Our starting design was a nanobody of 118 residues, set against the small subunit of a bacterial NADH-dependent nitrite reductase. We number residues sequentially along each chain, so the nanobody positions do not follow an antibody numbering scheme.

The target sequence: MTAVLEPTWVNVCALRMLPPEHGVAVLLPSGEQIAVFRTQDDELFALDNLDPVSGAAVLSRGIVGDRAGRPVVSSPMHKQAFDLRTGRCLDDPTIFVRAHPVRLVAETVQVGRP

The starting nanobody: QVQLQESGGGLVQPGGSLRLSCIASGRTDSTFTMGWFRQVPGKERTFVSGIILYTDYTYYVNSVKGRFTISRDRAKNTVYLQMNSLKPEDTAVYYCAARARGREGLYWGQGTQVTVSS

The predicted pose of the binder on its target:
Amino acid sequence: MTAVLEPTWVNVCALRMLPPEHGVAVLLPSGEQIAVFRTQDDELFALDNLDPVSGAAVLSRGIVGDRAGRPVVSSPMHKQAFDLRTGRCLDDPTIFVRAHPVRLVAETVQVGRP
Amino acid sequence: QVQLQESGGGLVQPGGSLRLSCIASGRTDSTFTMGWFRQVPGKERTFVSGIILYTDYTYYVNSVKGRFTISRDRAKNTVYLQMNSLKPEDTAVYYCAARARGREGLYWGQGTQVTVSS
Repeated sequence: MTAVLEPTWVNVCALRMLPPEHGVAVLLPSGEQIAVFRTQDDELFALDNLDPVSGAAVLSRGIVGDRAGRPVVSSPMHKQAFDLRTGRCLDDPTIFVRAHPVRLVAETVQVGRP
Repeated sequence: QVQLQESGGGLVQPGGSLRLSCIASGRTDSTFTMGWFRQVPGKERTFVSGIILYTDYTYYVNSVKGRFTISRDRAKNTVYLQMNSLKPEDTAVYYCAARARGREGLYWGQGTQVTVSS
């Protein structure tokens, strides 16, 4: 098993485009659509925007919240709650989306790519 | 409408390896996750590992991380579970499962027995 390499960081949006308690959809140069979220505690998270249950790219429009201390986003289509750190659905282990590393550098949000 | 067929189970010594296969057939176009569950007699099936079919992103429960690897071959419509460093507590019937849009429950395979004993 080879060691995991450092992610390639891609600029995705300015922080000002991401209000607290909200998500925004961003299109990466690869054509992938990422949902980037900011919590009321100013944590940043990134998940694939595609909701696998509905097949629609809508997670950025979900409701950011908290379930028992976990930051989550609830899908607008089927109300599944996804853990923002891991991309796992809290109620069903077979439902999950890819979580991406995210960071803030000089007012720019960056997403890590493998 | 999705049929799943597992193979590759068997008896191994602790520390040994097995590779499970699951071939999916039928109407697979709406399937978005495939994965593995396992069941010890008298207990409920528990999730082991899954793969998102449109990205190949994988997930593992903590008890198998670093020992098990899920992968797939798109051309053969097959998902694999490579199980290394097997322990007696891995003994179970392993079920392939698939989740598809528009279906409330999971599709299940028939199960394949894995037995790890010294």

The nanobody sat mainly across two loop segments of the target, one around Leu50 to Ser54 and the other from Asp92 to Arg98, with Arg88 alongside. The first was held by the binder's Phe32 in CDR1, Tyr54 in CDR2 and Arg101 in CDR3. On the second, the target's Thr94 was surrounded by the binder's Thr33, Phe37, Phe47, Arg99 and Leu106, while the target's Phe96 lay against the binder's Thr33, Ile52, Tyr57 and Tyr59.

All the structures here were predicted, and every effect comes from a calculated assessment of the modelled interface, with nothing measured. Each mutant was made from the best design so far and compared with it.

We began with F32G, which was predicted to be severely damaging. The binder's Phe32 had rested against Pro52 and Val53 of the target, and with glycine there the calculation could not place the nanobody reliably. Proline and valine offer a small nonpolar surface that an aromatic ring covers well. Glycine probably left that surface bare, and may also have loosened CDR1.

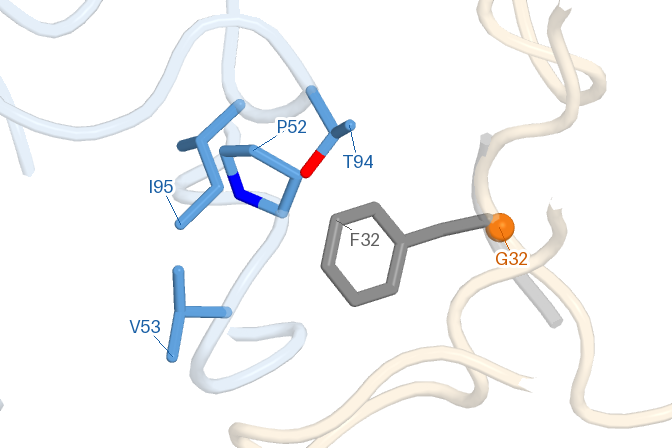
F32G, laid onto the earlier pose near the target's Pro52, Val53, Thr94 and Ile95, with the old side chain in gray, the new one in orange and target residues in blue. These views use one predicted model apiece and draw its polar contacts as dashes; the discussion ignores those that don't recur across predictions.

Y54L, in CDR2, was disfavored by the calculation. The tyrosine had lain against the target's Leu50 and Pro52, and the leucine mutant gave no dependable binding geometry. Leucine is hydrophobic too, but shorter and without a flat ring, so it may have covered this patch less fully in the starting design.

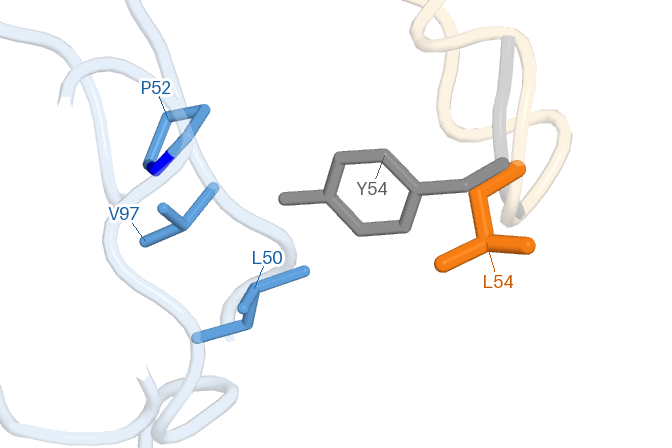
Y54L, overlaid on the earlier pose beside the target's Leu50, Pro52 and Val97.

The pair Y57R+R101L was expected to be a much weaker binder. The binder's Tyr57 had stretched along the target's Phe96, Val97 and Arg98, while its Arg101 had hydrogen-bonded to the backbone of Pro52 and touched Val53 and Ser54. No convincing complex emerged. An arginine at 57 would bring positive charge near the target's Arg98, and a leucine at 101 cannot hydrogen-bond through its side chain, but this mutant could not separate the two effects.

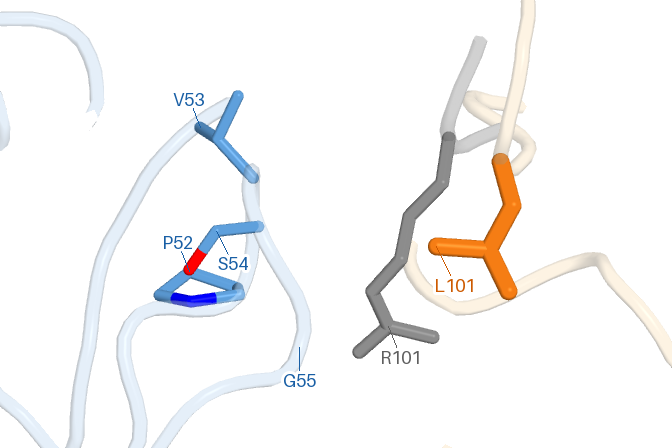
The R101L replacement, superimposed on the earlier pose with the target's Pro52, Val53, Ser54 and Gly55.

F32Q was computed to be highly unfavorable. Where the phenylalanine had covered the target's Pro52 and Val53, glutamine left the docking uncertain. It restores much of the length that glycine lacks, but ends in a polar amide, which suggested that this spot needed a nonpolar face as well as bulk.

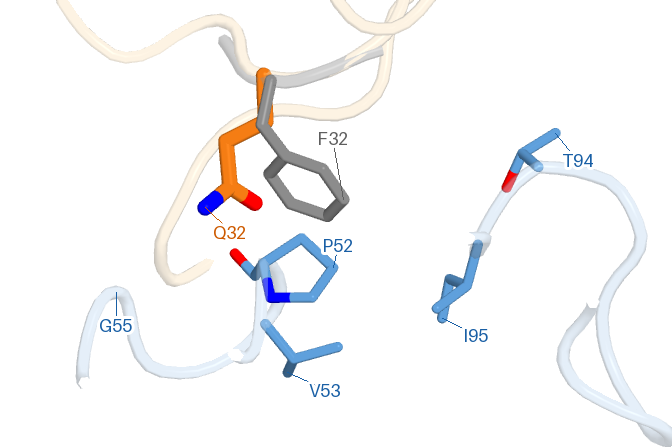
F32Q, placed on the earlier pose near the target's Pro52, Val53, Thr94 and Ile95.

In CDR3, L106F was predicted to impair binding. The leucine had been one of the side chains enclosing the target's Thr94, and the mutant had no trustworthy arrangement to inspect. A larger, more rigid ring may have been hard to fit into that already crowded space.

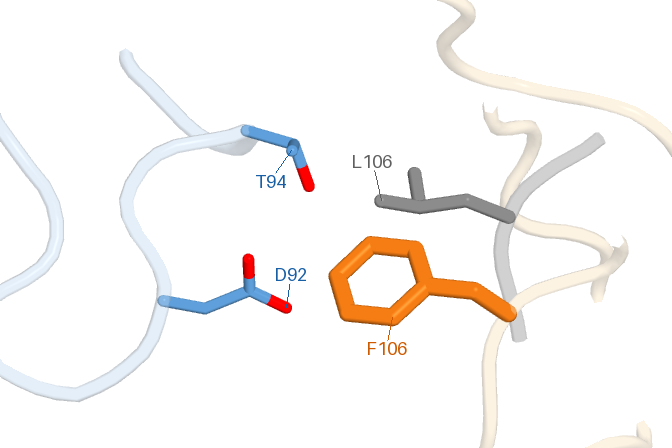
L106F, with the target's Asp92 and Thr94.

I51W was strongly disfavored. The binder's Ile51 had only grazed the target's Phe96, so the old contacts explained little, and the new complex was too uncertain to help. This position usually points into the body of a nanobody, where a tryptophan could disturb the support for CDR2.

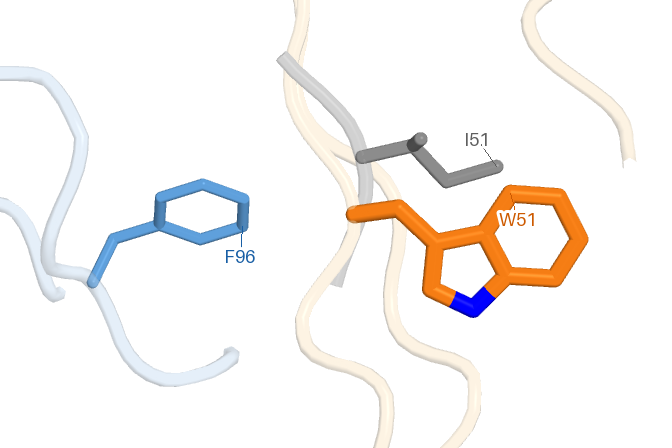
I51W, with the target's Phe96.

Y59M+R99K was predicted to impair binding severely. The binder's Tyr59 had hydrogen-bonded to the target's Arg88 and leaned on both that residue and Phe96. The binder's Arg99 had formed a salt bridge with Asp92, donated a hydrogen bond to Thr94 and touched Ile95. The mutant did not settle into a credible pose. Methionine gives up the ring and hydroxyl, and lysine keeps the charge without the broad guanidinium group that can engage neighboring partners at once. Either loss could have mattered.

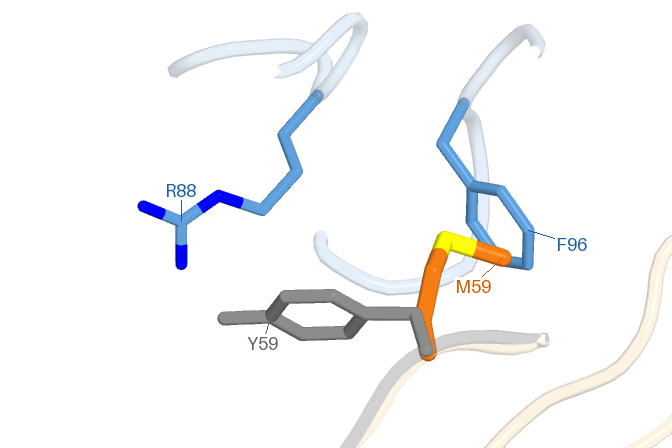
The Y59M replacement, laid over the earlier pose beside the target's Arg88 and Phe96.

With R99S alone, the calculation again pointed to a much weaker binder, and it found no secure placement. Serine is uncharged and far too short to reach as arginine did toward the target's Asp92, Thr94 and Ile95. We can infer that the long, positively charged side chain was an anchor on this loop.

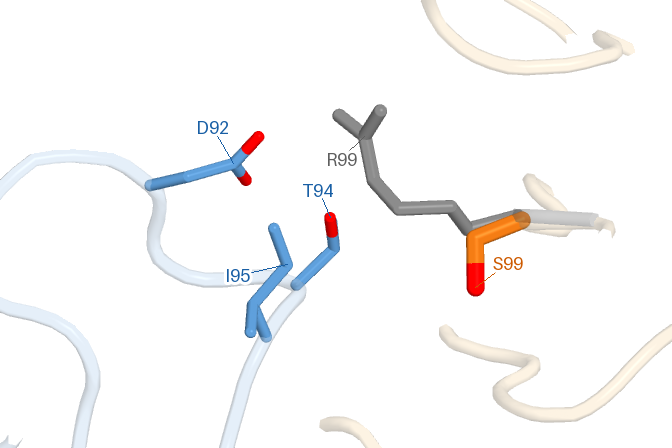
R99S, overlaid on the earlier pose with the target's Asp92, Thr94 and Ile95.

Y54L+Y59H was predicted to be advantageous, and it became the best design so far. The binder's Leu54 kept contact with the target's Leu50 but let go of Pro52, which the binder's Ile52 now touched. His59 stayed against the target's Arg88 and Phe96, although the tyrosine's hydrogen bond was absent. Since Y54L alone had been disfavored, the histidine made the difference in that setting, but it was never tested without the leucine. A smaller ring may have allowed CDR2 to seat better; the contacts gave no clear reason. Both replacements were carried forward.

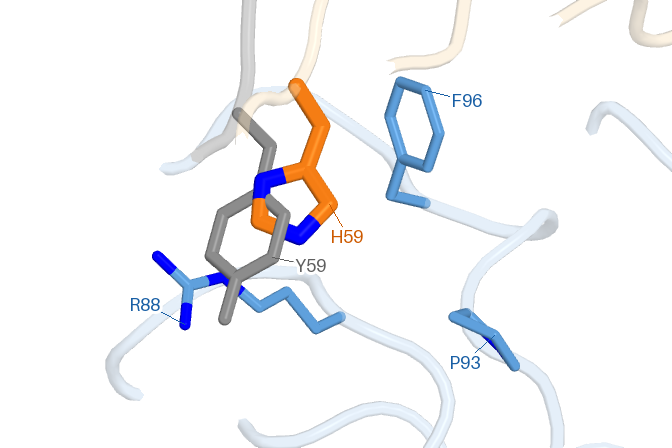
The Y59H replacement, with the target's Arg88, Pro93 and Phe96.

On this new background, Y57P was predicted to be tolerated, with essentially no change. Proline kept the tyrosine's contacts with the target's Phe96 and Arg98 and lost the one with Val97, while the binder's Thr55 gained a backbone hydrogen bond to Arg98. That bond may have offset the lost surface. With no advantage to the exchange, Tyr57 stayed.

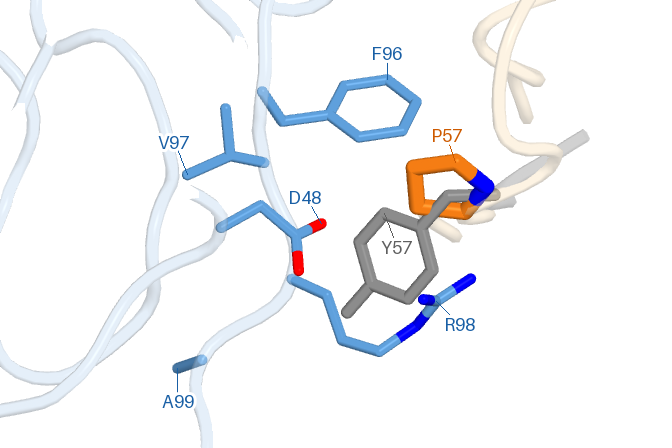
Y57P, with the target's Phe96, Val97 and Arg98 among the residues drawn.

F32N was computed to be very unfavorable. In the best design so far, the binder's Phe32 reached the target's Ile95 as well as Pro52 and Val53, and with asparagine the pose could no longer be trusted. As with glycine and glutamine, the likely problem was the loss of a large hydrophobic group bridging the two target loops.

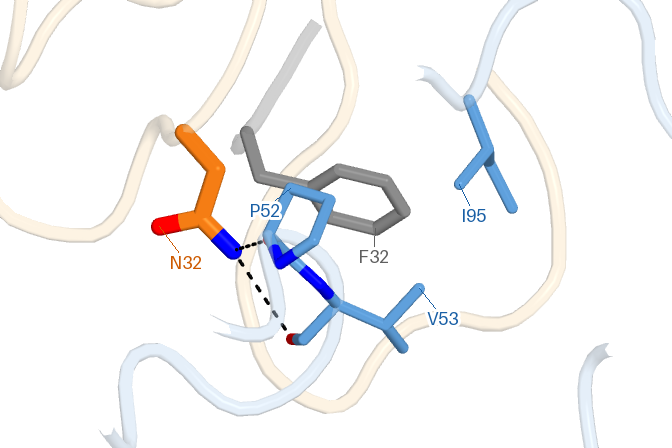
F32N, with the target's Pro52, Val53 and Ile95.

D29S, also in CDR1, was predicted to improve binding and was kept in the best design so far. Neither the aspartate nor the serine made a consistent contact with the target, so the contacts did not account for the gain. An indirect effect, through loop shape or the removal of a negative charge, was possible.

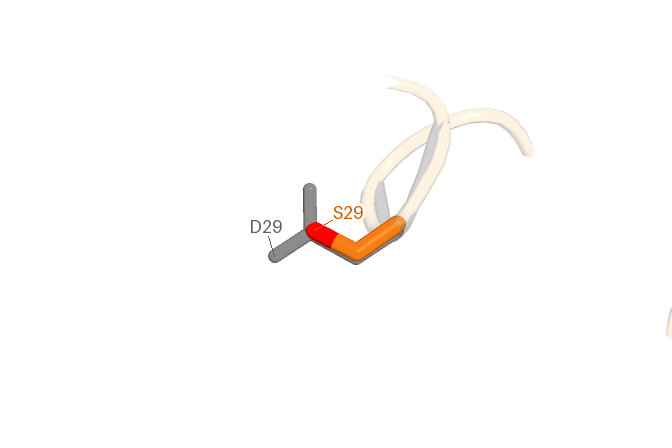
D29S, with no target residue close enough to be drawn.

R101L, now on its own, was heavily disfavored by the calculation. The binder's Arg101 had hydrogen-bonded to the backbone of the target's Pro52 and Val53. Leucine instead made nonpolar contact with Leu50, Pro52 and Gly55, and the nanobody shifted. Its Phe32 lost touch with the target's Val53 and Ile95, and its Thr33 lost the hydrogen bond to the Thr94 backbone. The binder's Thr33, Ile52 and Thr55 picked up contacts with Phe96, Val97 and Arg98, respectively, but these did not compensate. The hydrogen bonding from position 101 seemed to have held the interface in register.

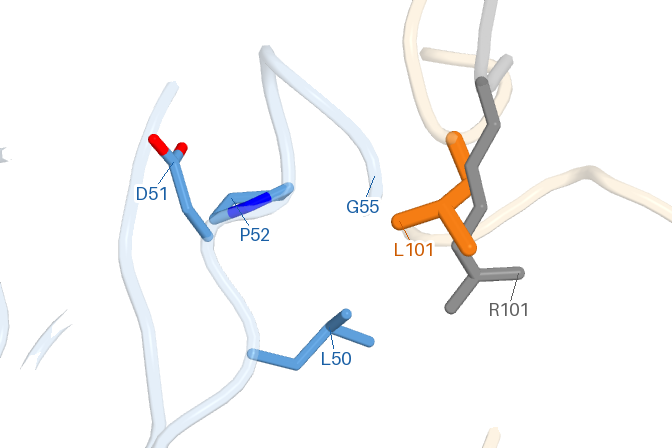
R101L, with the old binder laid onto the new pose, near the target's Leu50, Asp51, Pro52 and Gly55.

I52N, in CDR2, was expected to be a much stronger binder and took over as the best design so far. The isoleucine had touched the target's Pro52 and Phe96. Asparagine stayed against Phe96 and added a hydrogen bond to its backbone. Nearby, the binder's Leu54 now reached the target's Pro52, and Leu106 regained contact with Thr94. The gain came even though the binder's Arg99 left Ile95 and its Lys65 approached the like-charged Arg88. The new hydrogen bond was the most plausible cause: even beside a hydrophobic side chain, the target's backbone has polar groups that a small amide can satisfy and isoleucine cannot.

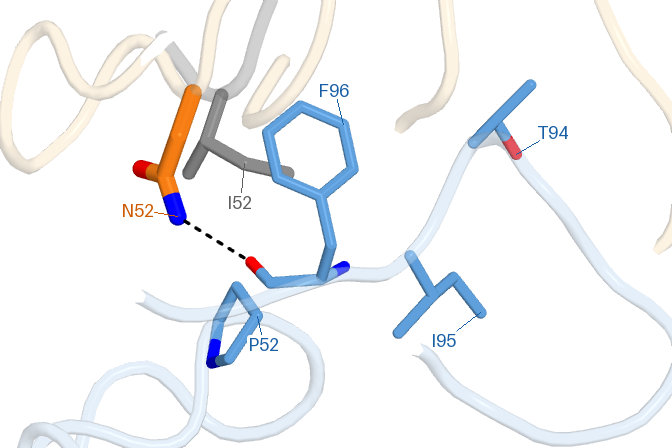
I52N, with the target's Pro52, Thr94, Ile95 and Phe96.

T58A+R101Q was computed to be about neutral, and neither replacement was retained. The binder's position 58 was at the very edge of the target's Phe96, whether threonine or alanine. Gln101 preserved the hydrogen bond to the target's Pro52 backbone and the contact with Val53, while giving up the bond to Val53 and the contact with Ser54. Set beside the leucine result, this suggested that a hydrogen-bond donor mattered more here than a positive charge, though glutamine was not tested alone.

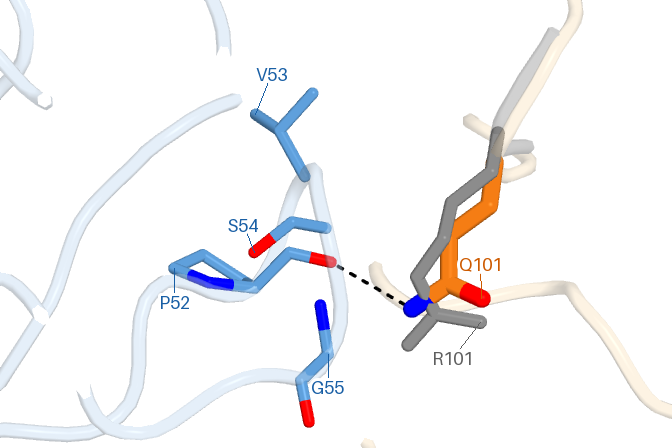
The R101Q replacement, with the target's Pro52, Val53, Ser54 and Gly55.

G50V was predicted to be highly damaging. The binder's Gly50 had only skimmed the target's Phe96, whereas valine pressed against both Thr94 and Phe96. The binder's Arg99 and Arg101 gained contacts with Ile95 and Gly55, respectively, but its framework Phe47 lost Thr94. Glycine had probably left room for the target loop to lie close, and a branched side chain acted as a wedge.

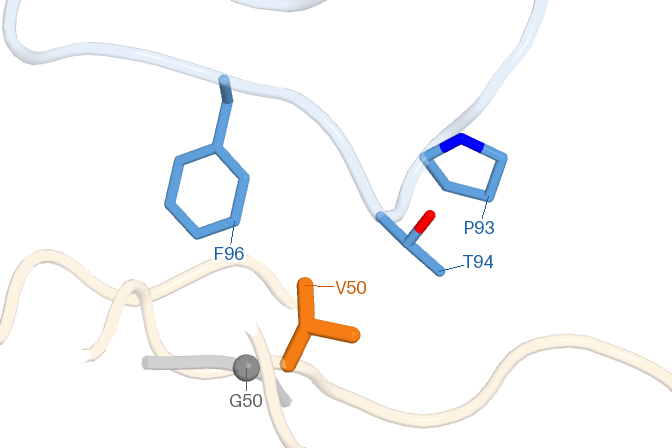
G50V, with the target's Pro93, Thr94 and Phe96.

For G50I+Y57D, the calculation was also sharply unfavorable. The binder's Ile50 met the target's Thr94 and Phe96 as valine had. Again Phe47 lost Thr94 and Arg99 gained Ile95, and this time the binder's Phe32 also lost Val53 and Ile95. Asp57 touched only Phe96, dropping the tyrosine's contacts with Val97 and Arg98, and formed no salt bridge with that arginine. Crowding at position 50 could have been enough to explain the result, so the aspartate's share remained unknown.

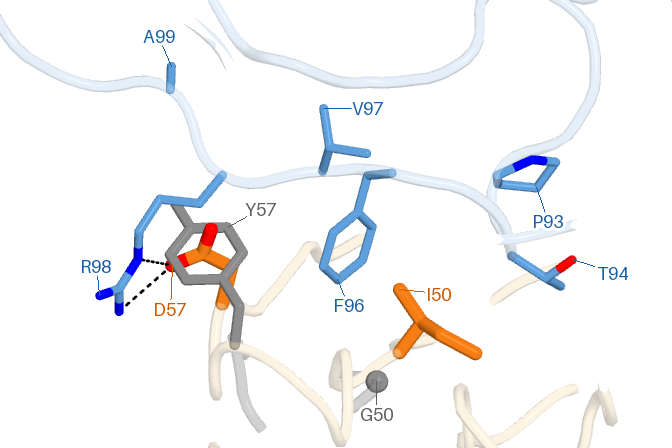
G50I+Y57D, with the target's Pro93, Thr94, Phe96, Val97 and Arg98 among the residues drawn.

The best design overall carried D29S+I52N+Y54L+Y59H. It was predicted to bind far better than the starting nanobody, with a confidently modelled interface in which the binder's His59 also hydrogen-bonded to the target's Arg88.

Its sequence: QVQLQESGGGLVQPGGSLRLSCIASGRTSSTFTMGWFRQVPGKERTFVSGINLLTDYTHYVNSVKGRFTISRDRAKNTVYLQMNSLKPEDTAVYYCAARARGREGLYWGQGTQVTVSS

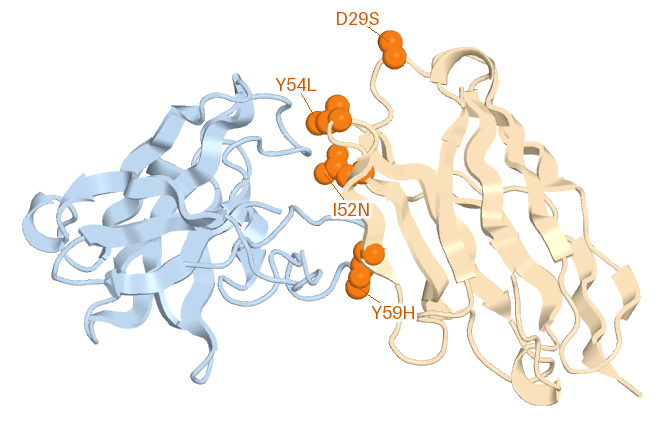
The whole final complex, with the target in pale blue, the binder in pale orange and the side chains that differ from the start as orange spheres.

So what did this target want from a binder? The predictions favored a large hydrophobic side chain at binder position 32, with phenylalanine covering the target's Pro52, Val53 and Ile95. They favored arginine at 99, facing Asp92 and Thr94, and hydrogen-bond donors for the exposed target backbone: asparagine at 52 for Phe96, threonine at 33 for Thr94, and arginine or possibly glutamine at 101 for Pro52. Around the target's Thr94, they supported keeping the binder's Phe37, Phe47 and Leu106, though the two phenylalanines were never varied, with glycine at 50 to leave room. Leu54 and His59 were favored as a pair, position 57 accepted tyrosine or proline, and serine was preferred to aspartate at 29 for reasons the contacts did not show.

The predictions argued against small or polar residues at 32, serine at 99, leucine at 101, and added bulk at 50, 51 or 106. Overall, they favored covering the target's nonpolar patches and satisfying its backbone while leaving its loops space to lie close.